The target was a four helix bundle protein from the Bacteroidota/Chlorobiota group.

Target sequence: MEKNNLCERLLKFAVDVILYLRTIKNSIETIDMKRQLVKSSTSSGANYEESQGSPTKPDAKTKIGISLKEMRESNYFLRIFNKLELGDINKNESLVKESVELKLILASIINKL

Starting nanobody binder, numbered sequentially along the chain: QLQLVESGGGLVQPGGSLRLSCEASGFTDSIDLMGWYRQAPGKQRELVAFIFNDGSTEYADSVKGRFTISRDNAKNTVYLQMNSLRPEDTAIYYCAAFEIEGTYATRYWGKGTPVTVSS

The two are predicted to dock like this:
């Protein structure tokens, strides 16, 4: 049994993405994708955190929907970096797997609301 | 008290089929998300297939079209039909369940059922 605070888990994910991106050299082909991944990974956590203070369930569901959308985008860019064999491969593989699980958890929360 | 019990693993030839079962007991509410991970020797445990309480499903790309997950809500049981098995499907298959409460997700593991795909 493993119990996690999802706000903290999503925060850790965003930090770990940034630490992974530090292992990739900046270049014309990587810099824009790095910016987008930083944005999506941090926005996923931020929207989930904000949903915990929502005044209604429909409002919370909307914010968690954005969190899921951003996590799907994060997974997509992490898979691109995986295919290009960029940066620390162990960190990348762990983040790809974490993003898949986080997508499932976020989708399950949405379905339950 | 809370248990996930897998069955149906074994040895099978390439191209063969197996059906895994996982029965959940001791849970008071419907389980929000159930499914399967697998772990091959020397590799990290990876997601295989999951099914939501509403019946919708998610699959890893490596198993799409070959594996089918289903559930029987009355029995709190999930099934994984594995067709067209390949040697790279060799792994210990773990049932997993998620209970969602507020901002917390609790993950439960089964003990695993080994699957070997070999000539």
């Amino acid at each position: 049994m493993e119990k996690n605070n999802l706000c903290e888990r999503l925060l850790k994910f965003a930090v770990d993405v940034i630490l992974y991106l530090r292992t990739i050299k900046n270049s014309i082909e990587t810099i824009d994708m790095k910016r987008q991944l930083v944005k999506s990974s941090t926005s996923s956590g931020a929207n989930y955190e904000e949903s915990q203070g929502s005044p209604t369930k429909p409002d919370a569901k909307t914010k968690i929907g954005i969190s899921l959308k951003e996590m799907r985008e994060s997974n997509y860019f992490l898979r691109i970096f995986n295919k290009l064999e960029l940066g620390d491969i162990n960190k990348n593989e762990s983040l790809v797997k974490e993003s898949v699980e986080l997508k499932l958890i976020l989708a399950s929360i949405i379905n339950k609301l | 008290q809370l248990q996930l019990v897998e069955s149906g693993g074994g040895l099978v030839q390439p191209g063969g089929s197996l059906r895994l079962s996982c029965e959940a007991s001791g849970f008071t509410d419907s389980i929000d998300l159930m499914g399967w991970y697998r772990q091959a020797p020397g590799k990290q445990r990876e997601l295989v297939a999951f099914i939501f309480n509403d019946g919708s499903t998610e699959y890893a790309d490596s198993v799409k079209g070959r594996f089918t997950i289903s559930r029987d809500n009355a029995k709190n049981t999930v099934y994984l039909q594995m067709n067209s098995l390949r040697p790279e499907d060799t792994a210990i298959y773990y049932c997993a369940a998620f209970e969602i409460e507020g901002t917390y997700a609790t993950r439960y593991w089964g003990k695993g059922t080994p699957v070997t795909v070999s000539s």

All structures and outcomes here were predicted rather than measured, and real binding may differ.

The first mutant, Y104L/A105F, altered the binder's CDR3, where Y104 lay along target K3, N4 and N5, and A105 touched target L6 and I105 while hydrogen bonding backbone to backbone with N4. The predicted effect was strongly negative, so the starting design remained the incumbent, the best so far. The leucine reached only N5, although the phenylalanine added packing against target N4 and R9. Lost tyrosine contacts or crowding by the new ring could have been responsible.

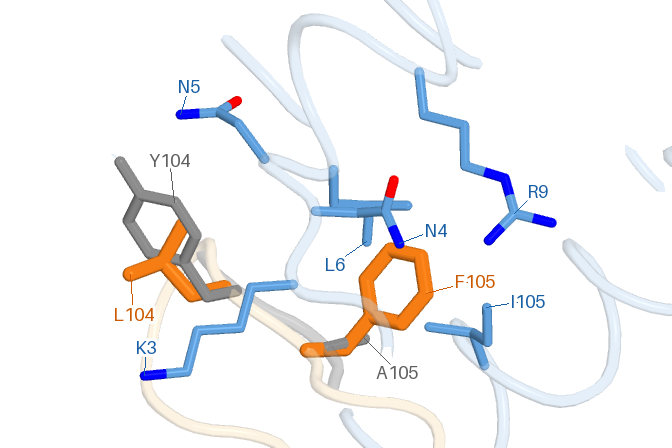
Y104L/A105F beside target K3, N4, N5, L6, R9 and I105, with old side chains gray, new ones orange and target residues blue. Dashes in these pictures mark polar contacts in a single prediction; the discussion ignores those that don't recur across predictions.

Y108L replaced a CDR3 tyrosine that rested against target M1. Computed binding went down. The leucine hardly reached M1, and binder A105 lost its contact with target L6, suggesting that the substitution disturbed the seating of the loop.

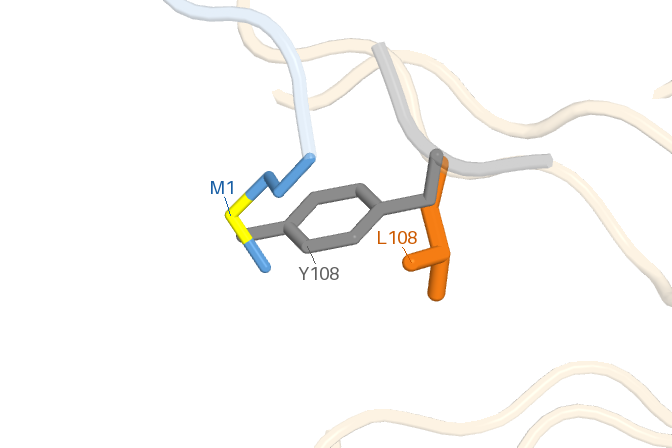
Y108L next to target M1.

D54N removed the charge from a CDR2 residue that only grazed target N111. This mutant was predicted to bind more tightly and became the incumbent. The asparagine made equally little contact. Elsewhere, binder D32 traded its salt bridge with target K112 for a hydrogen bond to target S108, and binder I100 lost its backbone hydrogen bond to K112. These shifts did not readily explain the gain.

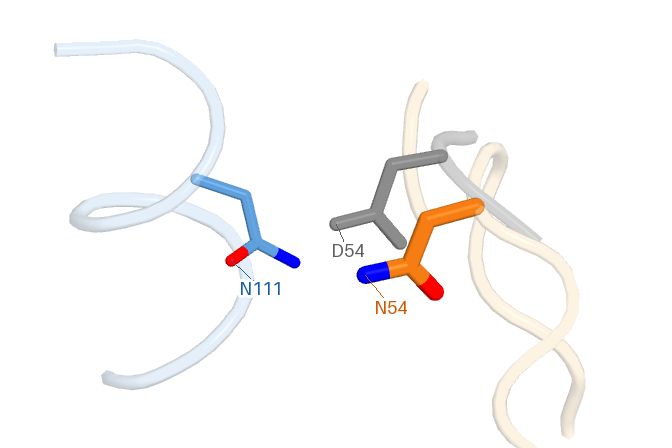
D54N next to target N111.

F52S/T103V changed two loops. In CDR2, F52 covered target L104, A107 and S108, while in CDR3, T103 hydrogen bonded to target Y48 and Q52. The modelled interface deteriorated sharply. The serine merely brushed target N111, and the valine leaned on Q52 and formed a backbone hydrogen bond with target L6. Removing a large nonpolar group from the helix surface and losing the threonine's polar contacts were both plausible costs.

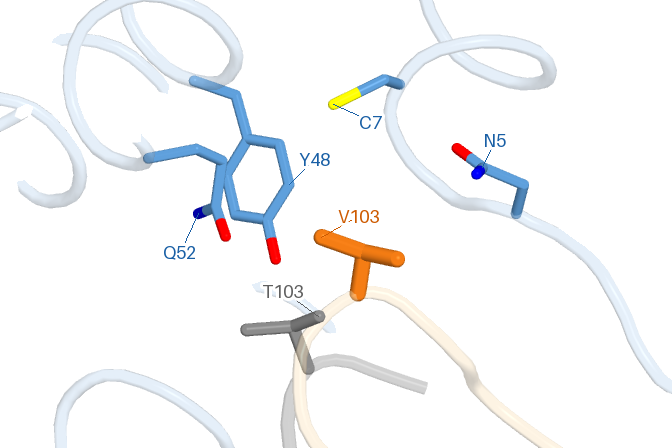
T103V among target N5, C7, Y48 and Q52, with the old binder laid onto the new pose.

In CDR1, L33Y put a tyrosine where leucine had touched target L104 and S108. It was predicted to destabilize the complex. The tyrosine kept those partners, while binder I100 replaced binder F98 against target I105. The larger ring or its polar hydroxyl may have fitted poorly among the surrounding side chains.

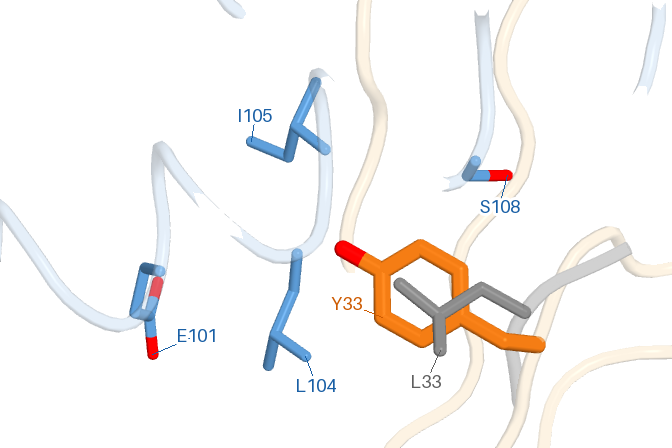
L33Y with target E101, L104, I105 and S108.

A105G deleted the CDR3 methyl group that sat against target I105. Computed binding fell steeply. The glycine made a backbone hydrogen bond with target N4 but offered no packing. It probably left a gap at a hydrophobic spot and may also have made the loop more flexible.

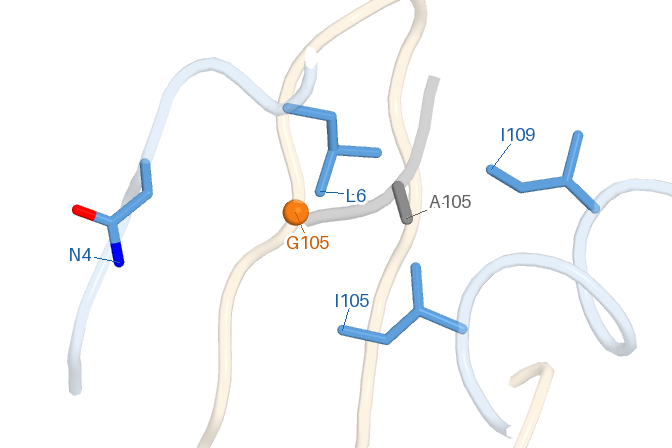
A105G with target N4, L6, I105 and I109.

T57I/T103N combined a substitution at CDR2 T57, which had no consistent target contact, with one at T103, the partner of target Y48 and Q52. The predicted effect was about neutral, and the incumbent was kept. The isoleucine found no steady partner, whereas the asparagine hydrogen bonded to target N5 and Y48 and to the backbones of L6 and C7. New hydrogen bonds may have done little more than repay the cost of taking polar groups out of water.

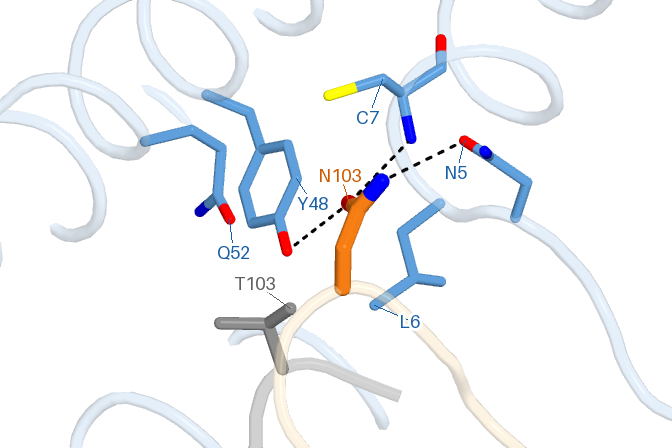
T103N among target N5, L6, C7, Y48 and Q52, with the old binder superimposed on the new pose.

T103V was then tried alone, swapping hydroxyl for methyl in the residue bonded to target Y48 and Q52. The mutant was predicted to bind more weakly. Valine still touched Q52 and gained a backbone bond with target L6, but the original hydrogen bonds disappeared, suggesting that this site preferred a polar side chain. Because F52S/T103V had fared worse still, F52S probably carried a cost of its own.

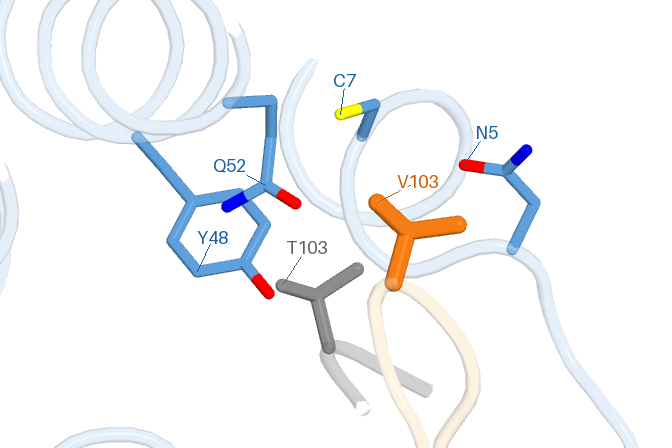
T103V near target N5, C7, Y48 and Q52, with the old binder overlaid on the new pose.

F50H placed a smaller, more polar ring at a CDR2 position that pressed against target L104. The modelled interface deteriorated. Histidine maintained the contact, but its ring nitrogens were probably a poorer match for a leucine side chain, which offers nothing to hydrogen bond with.

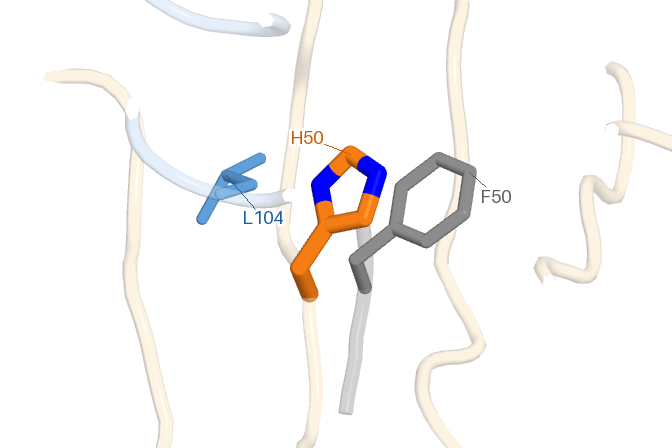
F50H beside target L104.

N54F introduced an aromatic ring where the incumbent's CDR2 asparagine skimmed target N111. Computed binding was essentially unchanged, and N54 stayed. The phenylalanine did settle against N111, but covering a polar residue at the apparent edge of the site seemed to be worth little.

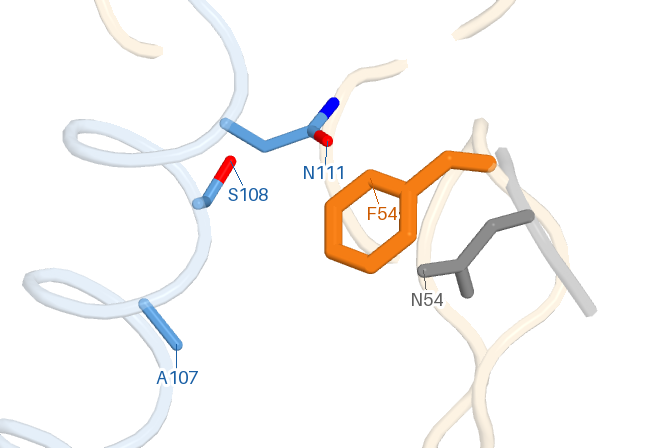
N54F with target A107, S108 and N111.

F50W enlarged the CDR2 ring that lay on target L104. The predicted effect was negative. Tryptophan touched the same leucine and found no additional partner for its bulk. Together with F50H, this suggested that the position suited both the size and the nonpolar character of phenylalanine.

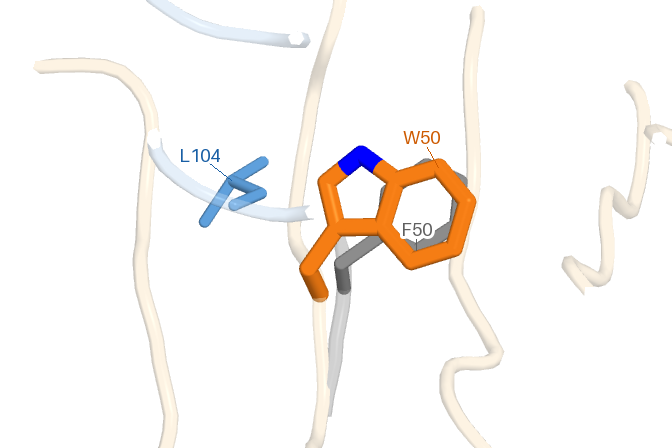
F50W beside target L104.

Y108S exchanged the CDR3 tyrosine on target M1 for a small polar residue. Predicted binding held about level, leaving the incumbent in place. Serine had scant contact with M1, while binder E58 gained a salt bridge with target K103. The M1 contact therefore looked dispensable, and its loss alone was unlikely to explain the earlier Y108L result.

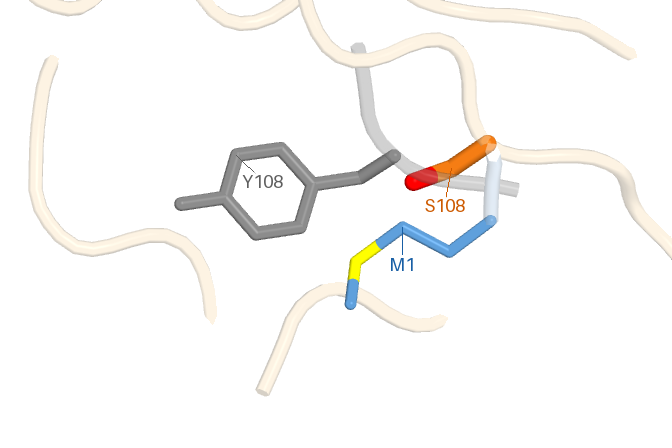
Y108S next to target M1.

A105V put a branched side chain in place of the CDR3 alanine touching target I105. It was predicted to stabilize the complex and was carried forward with D54N. Valine contacted target L6 as well as I105 and made a backbone hydrogen bond with target N4, and binder R107 no longer sat near the like charge of target R9. Valine seemed to fill a hydrophobic space that glycine left empty and that phenylalanine, tested only alongside Y104L, may have overfilled.

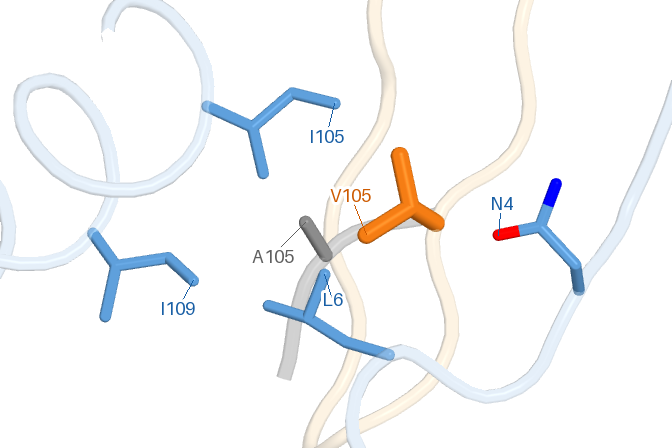
A105V with target N4, L6, I105 and I109.

R107Y replaced a CDR3 arginine that formed salt bridges with target E2 and E101 and paired with the backbone of E2. Computed binding dropped far below that of the incumbent. Tyrosine preserved the backbone bond, lay against target E2, N4 and I105, and hydrogen bonded to target R9. These additions apparently could not replace a positive charge between the glutamates.

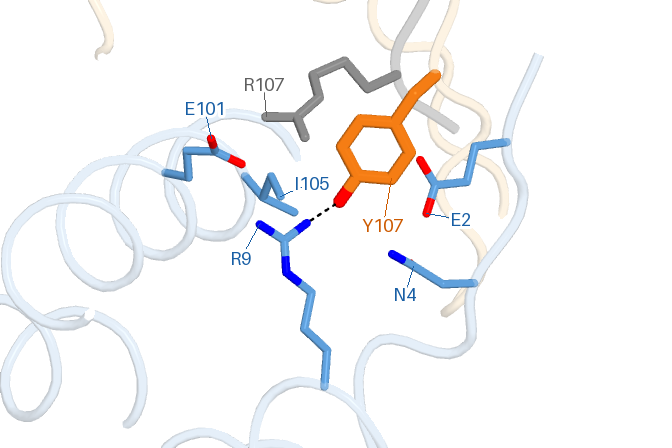
R107Y among target E2, N4, R9, E101 and I105.

T106W/Y108L changed the residues flanking that arginine, of which T106 touched target M1 and K3, and Y108 touched M1. The mutant was predicted to bind much more weakly. Both new side chains kept those partners, but binder R107 was again close to target R9, and binder L33 lost contact with target S108. The loop may have shifted unfavorably. Y108L had been detrimental in the starting design, so the loss could not be assigned to tryptophan alone.

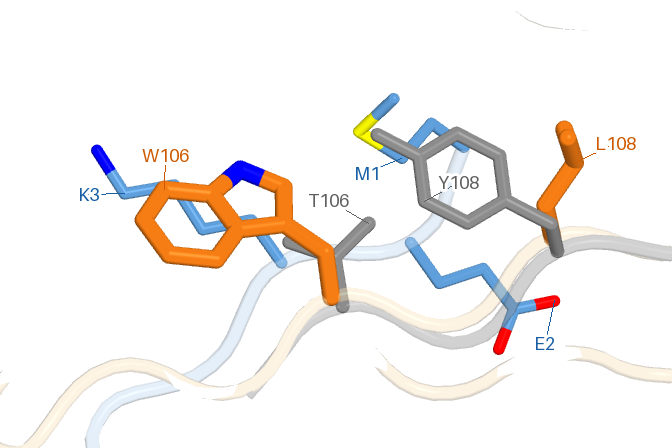
T106W/Y108L with target M1, E2 and K3.

R107H/Y108V substituted both the arginine bridging target E2 and E101 and the tyrosine resting on target M1. The modelled interface deteriorated. Histidine retained only the backbone bond with E2, while the valine and binder W109 contacted M1. Histidine is short and mostly uncharged at neutral pH, so the missing salt bridges were the likely cause, as with R107Y, though valine may have contributed.

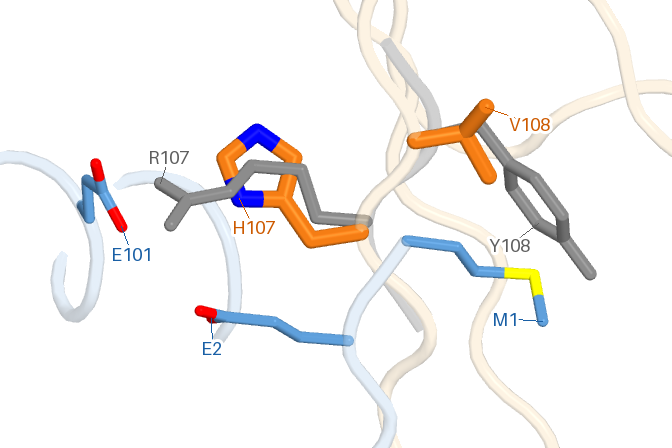
R107H/Y108V with target M1, E2 and E101.

L33F/F52L swapped side chain types between CDR1 and CDR2. Binder L33 had touched target L104 and S108, and binder F52 had covered those residues and target A107. Computed binding went up, and this mutant became the incumbent. F33 spanned target L104, I105 and S108, L52 kept only A107, and framework L47 gained contacts with target K97 and E101. Shrinking residue 52 may have made room for a ring at 33, here without the hydroxyl of L33Y, but neither substitution was tested alone.

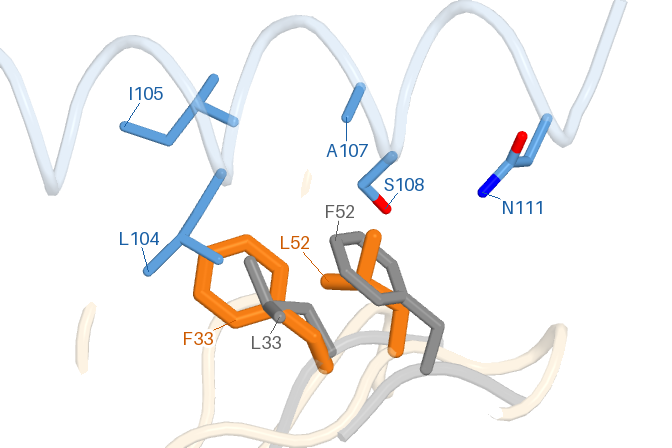
L33F/F52L along target L104, I105, A107, S108 and N111.

Y108R brought a positive charge to the CDR3 position lying against target M1. The predicted effect was roughly neutral, and the tyrosine was retained. Arginine also lay against M1 and formed no salt bridge, consistent with a peripheral position that accepted polar replacements.

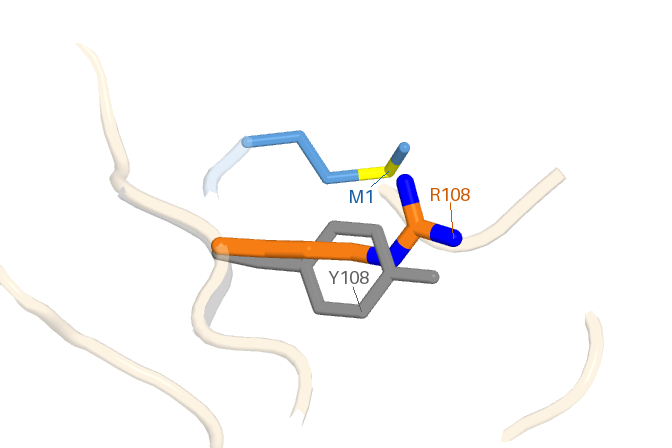
Y108R next to target M1.

The best design overall carried L33F/F52L/D54N/A105V. Its interface was modelled with confidence, and it was predicted to bind much more tightly than the starting nanobody.

Final sequence: QLQLVESGGGLVQPGGSLRLSCEASGFTDSIDFMGWYRQAPGKQRELVAFILNNGSTEYADSVKGRFTISRDNAKNTVYLQMNSLRPEDTAIYYCAAFEIEGTYVTRYWGKGTPVTVSS

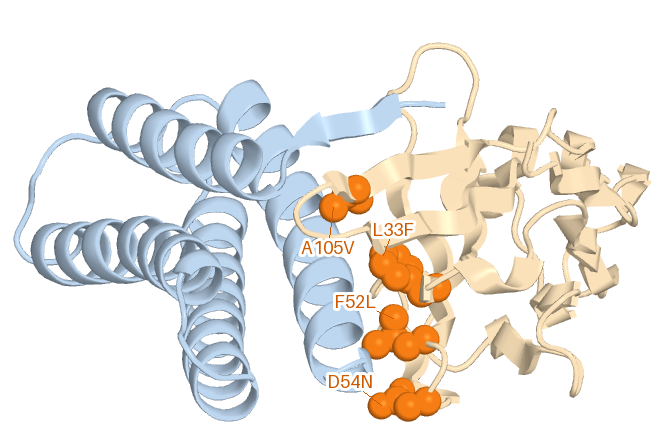
The whole final complex, with the target pale blue, the binder pale orange and the side chains of L33F/F52L/D54N/A105V as orange spheres.

The predictions favored a binder that covered the target helix around L104, I105 and A107 with nonpolar side chains of matching size. On the binder, that meant phenylalanine at 50 and the pairing of F33 with L52, supported by L47 and I100. Polar contacts bordered this patch, joining binder D32, Y37 and E58 to target K112, E101 and K103, respectively. At binder position 54, uncharged residues were preferred to aspartate, for reasons the contacts left unclear.

They also favored a CDR3 whose backbone paired with target E2, N4 and L6. Its preferred side chains were a polar threonine or asparagine at 103, a compact hydrophobic valine at 105, and arginine at 107 to bridge target E2 and E101, with binder Y104 retained along target K3 to N5. Binder position 108 tolerated serine or arginine, though leucine was unfavorable. The changes to avoid in the binder, by these predictions, were loss of the charge at 107, glycine at 105, valine at 103, histidine or tryptophan at 50, tyrosine at 33 with F52 still present, and probably serine at 52. Bulky aromatics at 105 and 106 were also suspect, although each appeared only in a double mutant.